# Substitutions in a nanobody against an EthD domain protein

The target was a bacterial EthD domain-containing protein. Its site comprised an acidic helix, the loop preceding it, and a neighbouring segment from later in the chain.

Target sequence: MFKQICFFRKRPDMTMDEFMDYYENQHSQLAKKASLKPAIPNATRYVRRYLKPETNPVTGQVIDPGYDCLMEIWWNSREDFENSQRIISNPERLPFVKEDEKNLFASHDNPVVSVIEEYDSPMGPNGEKTHIDLRYGD

Starting nanobody: EVQLVESGGGLVQAGESLRLSCAASGSTDDIFAMGWYRQPPGKQREGVAAIYNTGYLRYAESVKGRFAISKANAKNTVYLQMNSLRPEDTAVYYCKVMKDYKAYWGQGTQVTVSS

This is the structural model for those sequences.
Amino acid sequence: MFKQICFFRKRPDMTMDEFMDYYENQHSQLAKKASLKPAIPNATRYVRRYLKPETNPVTGQVIDPGYDCLMEIWWNSREDFENSQRIISNPERLPFVKEDEKNLFASHDNPVVSVIEEYDSPMGPNGEKTHIDLRYGD
Amino acid sequence: EVQLVESGGGLVQAGESLRLSCAASGSTDDIFAMGWYRQPPGKQREGVAAIYNTGYLRYAESVKGRFAISKANAKNTVYLQMNSLRPEDTAVYYCKVMKDYKAYWGQGTQVTVSS
């Protein structure tokens, strides 16, 4: 599994509602509008997470992280991701995405990271688990 | 800097139509979006409709099928055609322009819909 995470700030002249509406209905749909296939080659998930600063439960403080959206794309492997990047870097695709980023993002050089390790502890579908199990085998 | 002049508000009966205009002047090149918000009596201001320089149109659910936004590019003017007006459409309507990552607002025009 290979997961990429991007961090975006909305345009300051947009409200969060305007930003979410544009991202969901215009920016995320660019490939379809341009008849380009596949939209995100080999991707298994494409997730847009819109953010609201909240109170830190330990300190009682609210700290704004400076980002309005986390975007994630998942691939089954690094190879699938690398093949996807080669296709997306095509001159027919890249200018469309780059131009439309000016329409919704405040910054031009947005942070991009990959997930190097991920550990999860399922707590049950209704939160019924009372302890944290580590994922190292049975 | 952008200056906005709204017009076309007034008093009408339910079921009638109005057309609002908002003309932008000053530094009007590269306007990203133009649109309308409204503030009903005693309520918060809410989005009504917008037109983006990409051609994308947005409408609030409460006005879909009744209101239509359009733009005269040569005049930097946005219009809101309001059909089948209802008493709940009564509000001060504000023009909003987005340019150079800055929002500009008109002074507002009153729309009153009597039953």
């Amino acid at each position: 599994m290979f997961k990429q995470i991007c961090f975006f700030r909305k345009r300051p002249d947009m409200t969060m509602d305007e930003f979410m509406d544009y991202y969901e209905n215009q920016h995320s749909q660019l490939a379809k509008k341009a008849s380009l296939k596949p939209a995100i080659p080999n991707a298994t998930r494409y997730v847009r997470r819109y953010l609201k600063p909240e109170t830190n439960p330990v300190t009682g403080q609210v700290i704004d992280p400076g980002y309005d959206c986390l975007m994630e794309i998942w691939w089954n492997s690094r190879e699938d991701f690398e093949n996807s990047q080669r296709i997306i870097s095509n001159p027919e695709r890249l200018p469309f995405v780059k131009e439309d980023e000016k329409n919704l993002f405040a910054s031009h050089d947005n942070p991009v990271v990959s997930v190097i390790e991920e550990y999860d502890s399922p707590m049950g579908p209704n939160g019924e688990k009372t302890h944290i199990d580590l994922r190292y085998g049975d | 800097e952008v200056q906005l002049v709204e017009s076309g508000g007034g008093l009408v009966q339910a079921g009638e139509s109005l057309r609002l205009s908002c003309a932008a002047s000053g530094s009007t090149d590269d306007i990203f979006a133009m649109g309308w918000y409204r503030q009903p009596p005693g309520k918060q201001r809410e989005g009504v409709a917008a037109i983006y320089n990409t051609g994308y149109l947005r409408y609030a659910e409460s006005v879909k099928g009744r209101f239509a936004i359009s733009k005269a590019n040569a005049k930097n003017t946005v219009y809101l055609q309001m059909n089948s007006l209802r008493p709940e459409d009564t509000a001060v309507y504000y023009c909003k322009v987005m340019k150079d990552y800055k929002a500009y607002w008109g002074q507002g025009t009153q729309v009153t819909v009597s039953s």

Numbering is sequential along each chain, not by antibody convention. All structures and outcomes were computed, and no affinity was measured.

Initially, the binder's CDR2 lay along the target helix from Asp21 to Gln26, while CDR3 met the target loop from Arg11 to Asp13. Each step altered the baseline, meaning the best binder so far.

## Step 1: Tyr56 to Thr

Changing tyrosine 56 to threonine decreased predicted affinity. The ring had hydrogen-bonded to target Asp21 and rested against Asn25 and Gln26. Threonine reached only Gln26, probably covering too little of the helix.

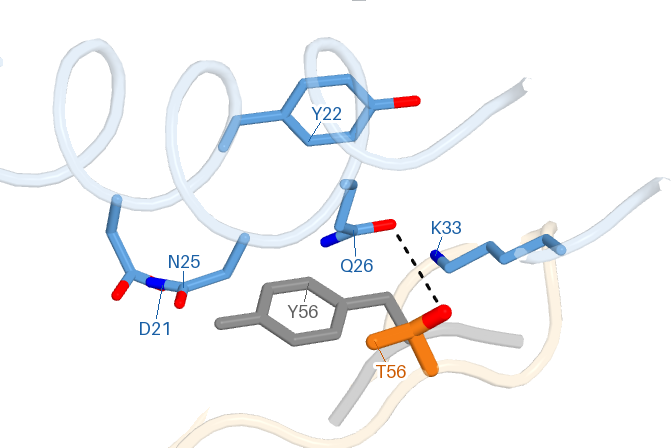
Tyrosine 56 (gray) to threonine (orange), with target residues including Asp21, Asn25 and Gln26 in blue. Here and below, any dashes link polar atoms that lie close in one sampled model; the discussion ignores those that don't recur across predictions.

## Step 2: Arg58 to Asn

Predicted affinity also decreased with arginine 58 to asparagine. A salt bridge to target Asp21 became a neutral hydrogen bond, apparently a poor exchange beside this acidic helix.

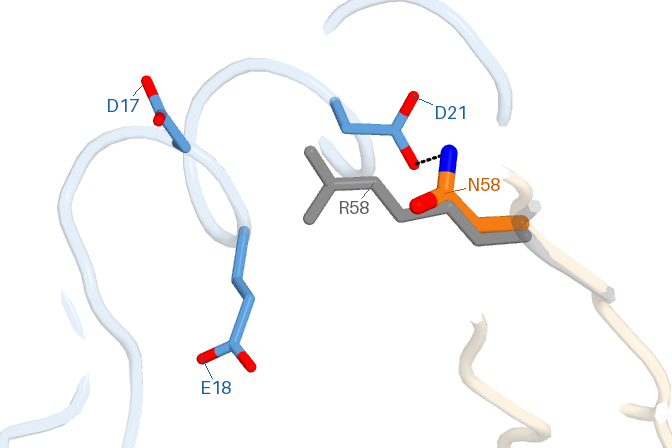
Arginine 58 to asparagine, beside target Asp17, Glu18 and Asp21.

## Step 3: Lys102 to Glu

In CDR3, lysine 102 to glutamate left predicted affinity about the same. Both residues merely grazed target Asp13, which may explain why reversing the charge mattered little. The starting design remained the baseline.

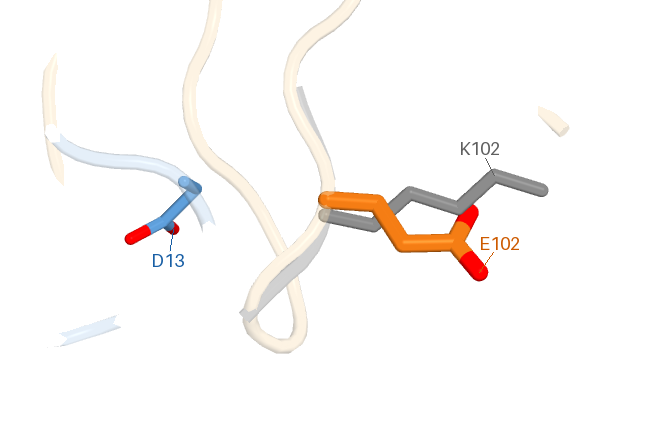
Binder lysine 102 to glutamate, near target Asp13.

## Step 4: Phe32 to His, Tyr56 to His, Arg58 to Tyr

Together, phenylalanine 32 to histidine, tyrosine 56 to histidine and arginine 58 to tyrosine increased predicted affinity, giving a new baseline. In CDR1, residue 32 left target Arg11 and Met14, gaining a hydrogen bond to Glu99 and contact with Lys102. Binder His56 hydrogen-bonded to both target Asp21 and Gln26. Binder Tyr58 gave up the salt bridge but lay across target Asp17, Glu18 and Asp21, bonding to Asp17.

Rings that both pack and hydrogen-bond plausibly suited this polar surface, though no substitution could be credited individually.

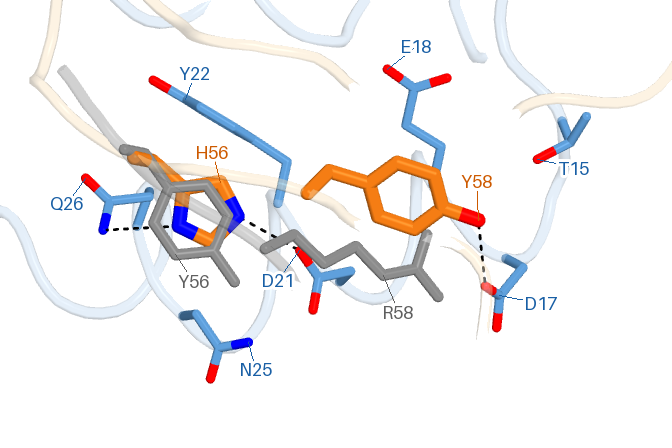
Tyrosine 56 to histidine and arginine 58 to tyrosine, along target Asp17, Glu18, Asp21 and Gln26.

## Step 5: Thr54 to Val, His56 to Leu, Met98 to Thr

Threonine 54 to valine, histidine 56 to leucine and methionine 98 to threonine sharply decreased predicted affinity. The CDR2 pair kept packing on the helix but lost hydrogen bonds to target Asp21 and Gln26. In CDR3, the shorter residue 98 traded target Arg11 and Asn103 for Asp13. Either loss could have contributed.

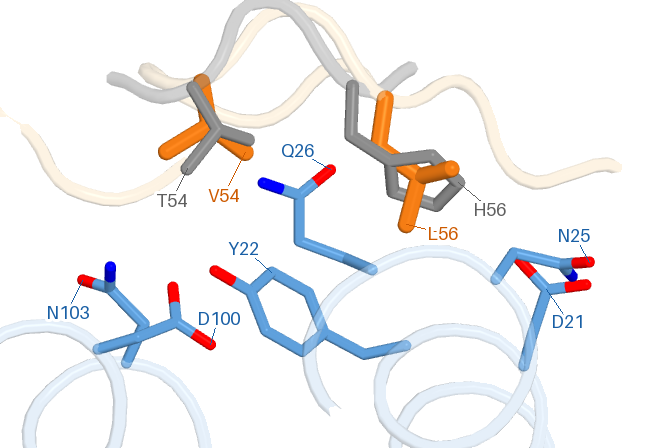
Histidine 56 to leucine and threonine 54 to valine, near target Asp21, Tyr22 and Gln26.

## Step 6: Tyr101 to Phe

Tyrosine 101 to phenylalanine increased predicted affinity and was carried forward. This CDR3 ring now sat against target Lys102 and Phe105 through His108, with or without its hydroxyl. The contacts did not explain the gain, although burying a hydroxyl may have been costly.

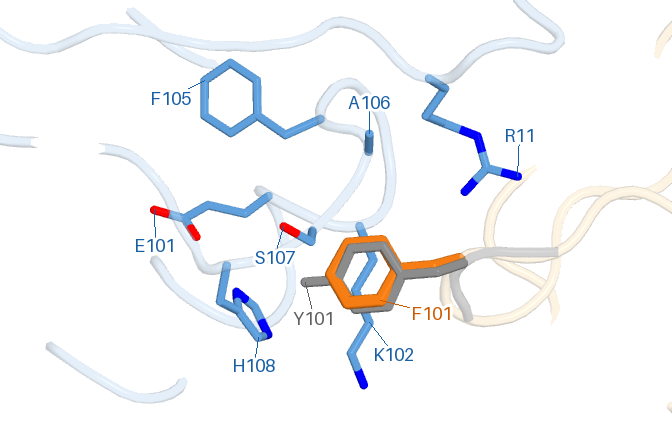
Tyrosine 101 to phenylalanine, against target Lys102 and Phe105 through His108.

## Step 7: Tyr52 to Ile

With tyrosine 52 to isoleucine, predicted affinity decreased steeply, and the binder could not be placed reliably. This CDR2 tyrosine had hydrogen-bonded to target Glu18 while touching Tyr22 and Asn103. Isoleucine offered neither ring nor hydroxyl, so an anchor was probably lost.

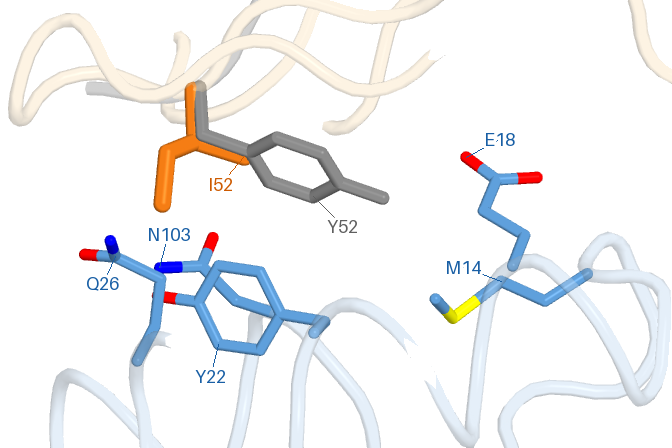
Tyrosine 52 to isoleucine, laid onto the earlier pose, near target Glu18, Tyr22 and Asn103.

## Step 8: Thr54 to Ile, Tyr58 to Arg, Asp100 to Glu

Combining threonine 54 to isoleucine, tyrosine 58 to arginine and aspartate 100 to glutamate greatly decreased predicted affinity. The original side chains had made polar contacts with target Gln26, Asp17 and Lys102, respectively. No trustworthy complex emerged to show which change mattered.

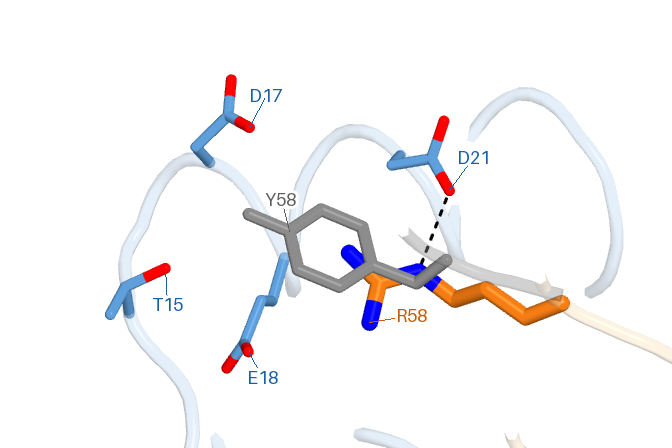
Tyrosine 58 to arginine, with target Asp17, Glu18 and Asp21.

## Step 9: Ala103 to Thr

Predicted affinity held roughly steady with alanine 103 to threonine, which was not kept. This CDR3 threonine added hydrogen bonds to target Arg11 and Asp13, while binder Lys96 swapped its bond to the target Asp13 backbone for a salt bridge with Glu18. Extra polar contacts evidently brought no net benefit.

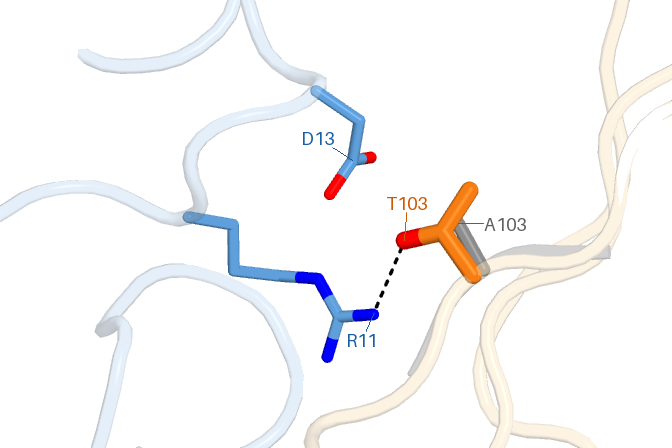
Alanine 103 to threonine, beside target Arg11 and Asp13.

## Step 10: Asn53 to Asp, Thr54 to Val, Lys102 to Glu

Asparagine 53 to aspartate, threonine 54 to valine and lysine 102 to glutamate increased predicted affinity, and all entered the baseline. Binder residue 53 released its hydrogen bond to target Asn103, which binder His32 took up in place of its bond to target Glu99. Valine exchanged a hydrogen bond to target Gln26 for packing against Tyr22 and Gln26. Binder residue 102 kept its backbone bond to target Arg11.

Nonpolar contact with the target's tyrosine ring may have helped, but was not tested alone. Valine's presence here suggested that the other substitutions drove the decrease in step 5.

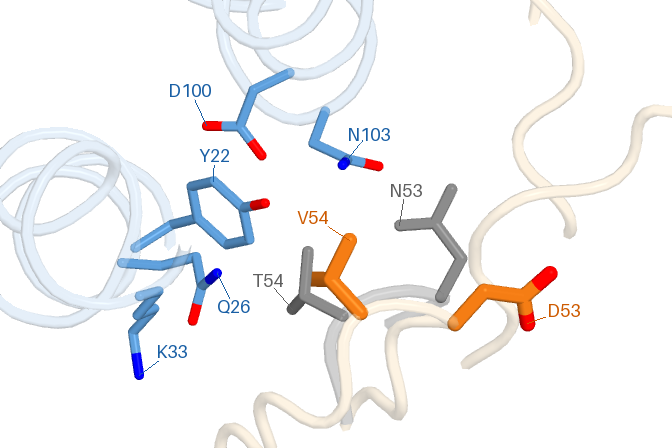
Threonine 54 to valine and asparagine 53 to aspartate, near target Tyr22, Gln26 and Asn103.

## Step 11: Ala103 to Ile

Alanine 103 to isoleucine decreased predicted affinity. The larger side chain reached target Pro12 as well as Asp13, but binder Tyr37 and Lys96 lost hydrogen bonds to target Glu18 and Asp13, respectively. Its bulk may have displaced these neighbours.

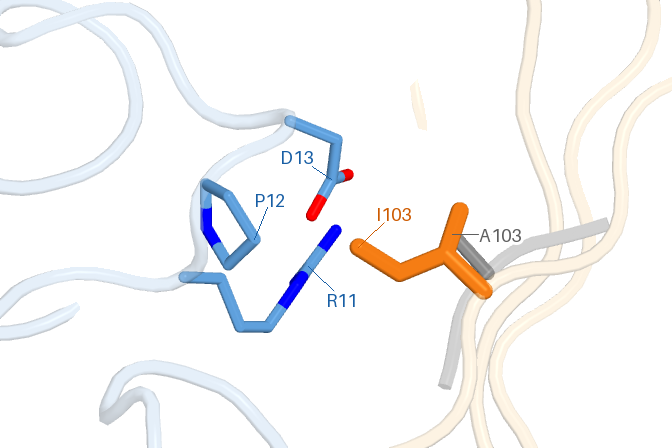
Alanine 103 to isoleucine, against target Arg11, Pro12 and Asp13.

## Step 12: Tyr58 to Gln, Met98 to Tyr, Asp100 to Tyr

Tyrosine 58 to glutamine, methionine 98 to tyrosine and aspartate 100 to tyrosine produced a large decrease in predicted affinity, leaving the binder's placement uncertain. The set removed a ring facing the helix and the charge paired with target Lys102, and may have crowded target Arg11.

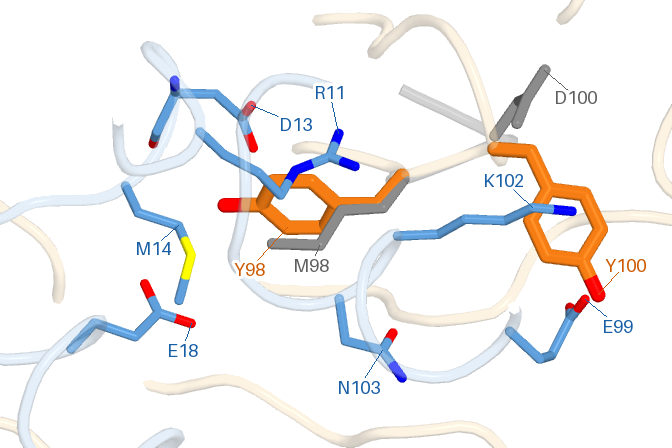
Aspartate 100 and methionine 98 each to tyrosine, laid onto the earlier pose, near target Arg11, Met14 and Lys102.

## Step 13: Ala50 to Glu

Changing alanine 50 to glutamate in CDR2 decreased predicted affinity. Alanine had only brushed target Glu18. Glutamate formed a salt bridge with target Arg11 but also approached Asp13 and Glu18, whose repulsion probably outweighed it.

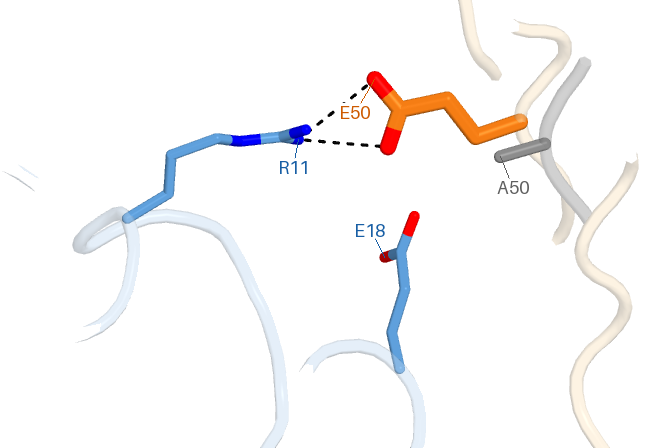
Alanine 50 to glutamate, beside target Arg11 and Glu18.

## Step 14: Leu57 to Phe, Tyr58 to Leu, Ala103 to Thr

After leucine 57 to phenylalanine, tyrosine 58 to leucine and alanine 103 to threonine, predicted affinity decreased sharply. Binder Phe57 found no stable partner, Leu58 lost target Asp17, and binder Tyr37 and Tyr52 lost their hydrogen bonds to target Glu18. Since the threonine had been tolerated earlier, suspicion fell on the CDR2 pair.

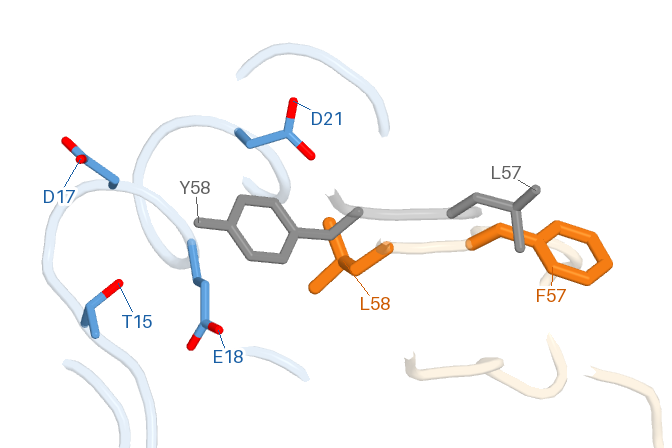
Tyrosine 58 to leucine and leucine 57 to phenylalanine, near target Asp17, Glu18 and Asp21.

## Step 15: Phe101 to Asn

Phenylalanine 101 to asparagine greatly decreased predicted affinity, and no dependable binding mode remained. A small amide presumably could not replace the ring's broad contact with target Lys102 and Phe105 through His108.

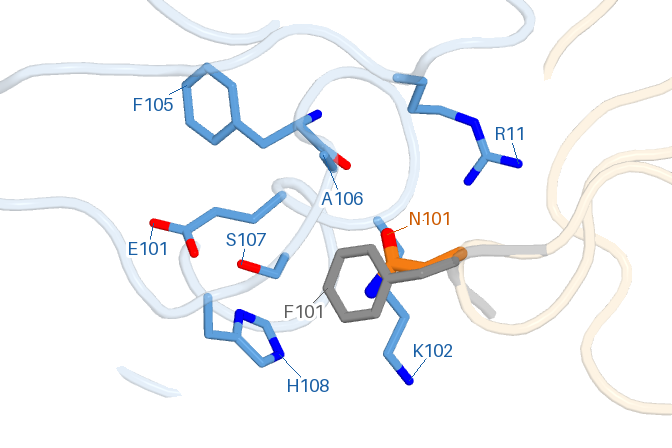
Phenylalanine 101 to asparagine, laid onto the earlier pose, beside target Lys102 and Phe105 through His108.

## Step 16: Leu57 to Val, Asp100 to Ser, Ala103 to Val

Leucine 57 to valine, aspartate 100 to serine and alanine 103 to valine brought a steep decrease in predicted affinity. Both valines kept their predecessors' contacts. Serine preserved the backbone bond to target Arg11 but lost the salt bridge to target Lys102, a plausible cause, though bulk at binder position 103 could also have contributed.

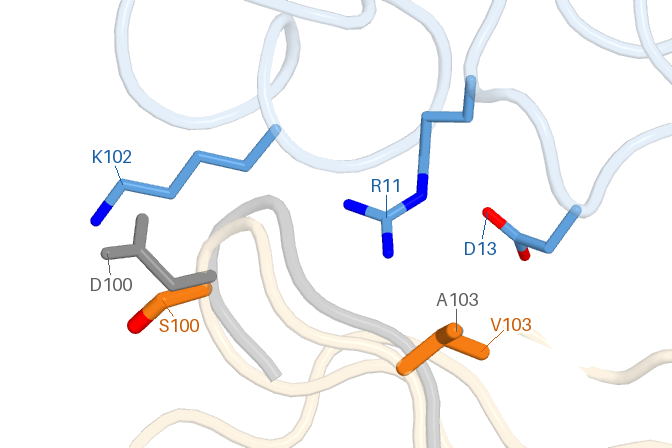
Aspartate 100 to serine and alanine 103 to valine, with target Arg11, Asp13 and Lys102.

## Step 17: Glu102 to Ala

Glutamate 102 to alanine left predicted affinity essentially unchanged, and the baseline kept glutamate. The bond to target Arg11 came from the binder's backbone and survived, suggesting that the side chain was dispensable.

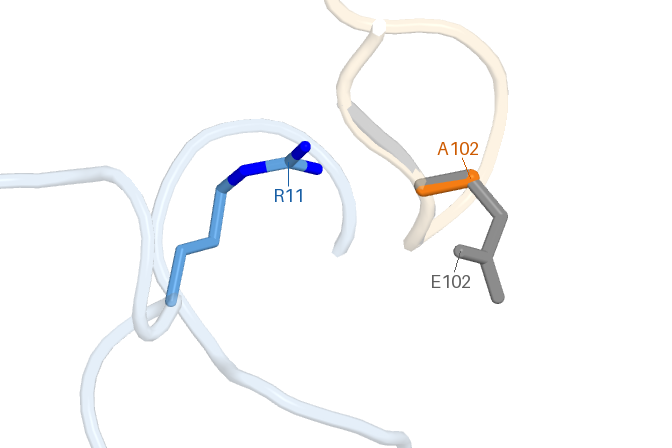
Glutamate 102 to alanine, near target Arg11.

## Step 18: His32 to Leu, Val54 to Tyr, Asp100 to Glu

With histidine 32 to leucine, valine 54 to tyrosine and aspartate 100 to glutamate, predicted affinity decreased greatly, and the modelled complex was unreliable. Leucine could not reproduce histidine's bond to target Asn103, and tyrosine may have crowded target Tyr22 and Gln26. The longer acid, also present in step 8, might have paired poorly with target Lys102, but was never isolated.

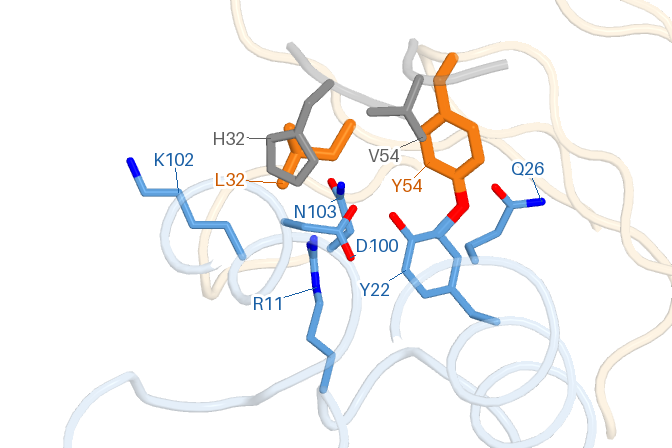
Histidine 32 to leucine and valine 54 to tyrosine, near target Tyr22, Gln26, Lys102 and Asn103.

## What this target wants from a binder

The best design came from step 10, with predicted affinity far above the start. It carried His32, Asp53, Val54, His56, Tyr58, Phe101 and Glu102.

Final nanobody: EVQLVESGGGLVQAGESLRLSCAASGSTDDIHAMGWYRQPPGKQREGVAAIYDVGHLYYAESVKGRFAISKANAKNTVYLQMNSLRPEDTAVYYCKVMKDFEAYWGQGTQVTVSS

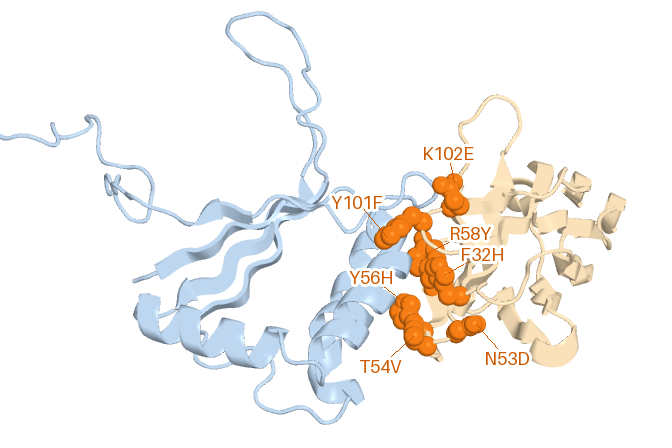
The final complex, with the target pale blue, the binder pale orange and substituted side chains as orange spheres.

Along the acidic helix, the predictions favored hydrogen-bonding rings at binder Tyr52, His56 and Tyr58, with compact Val54 alongside and framework Tyr37 bonding to target Glu18. Around target Lys102, they favored binder His32, a nonpolar ring at 101 and aspartate at 100. Binder Lys96 and Met98 covered the target loop from Arg11 to Met14. Single substitutions most strongly supported binder Tyr52 and Phe101, whereas preferences at 32, 54, 98 and 100 rested on combined changes.

Binder position 102 tolerated varied side chains. The predictions disfavored removing the interface rings, placing an acid at 50 near the target's own carboxylates, or adding hydrophobic bulk at 103.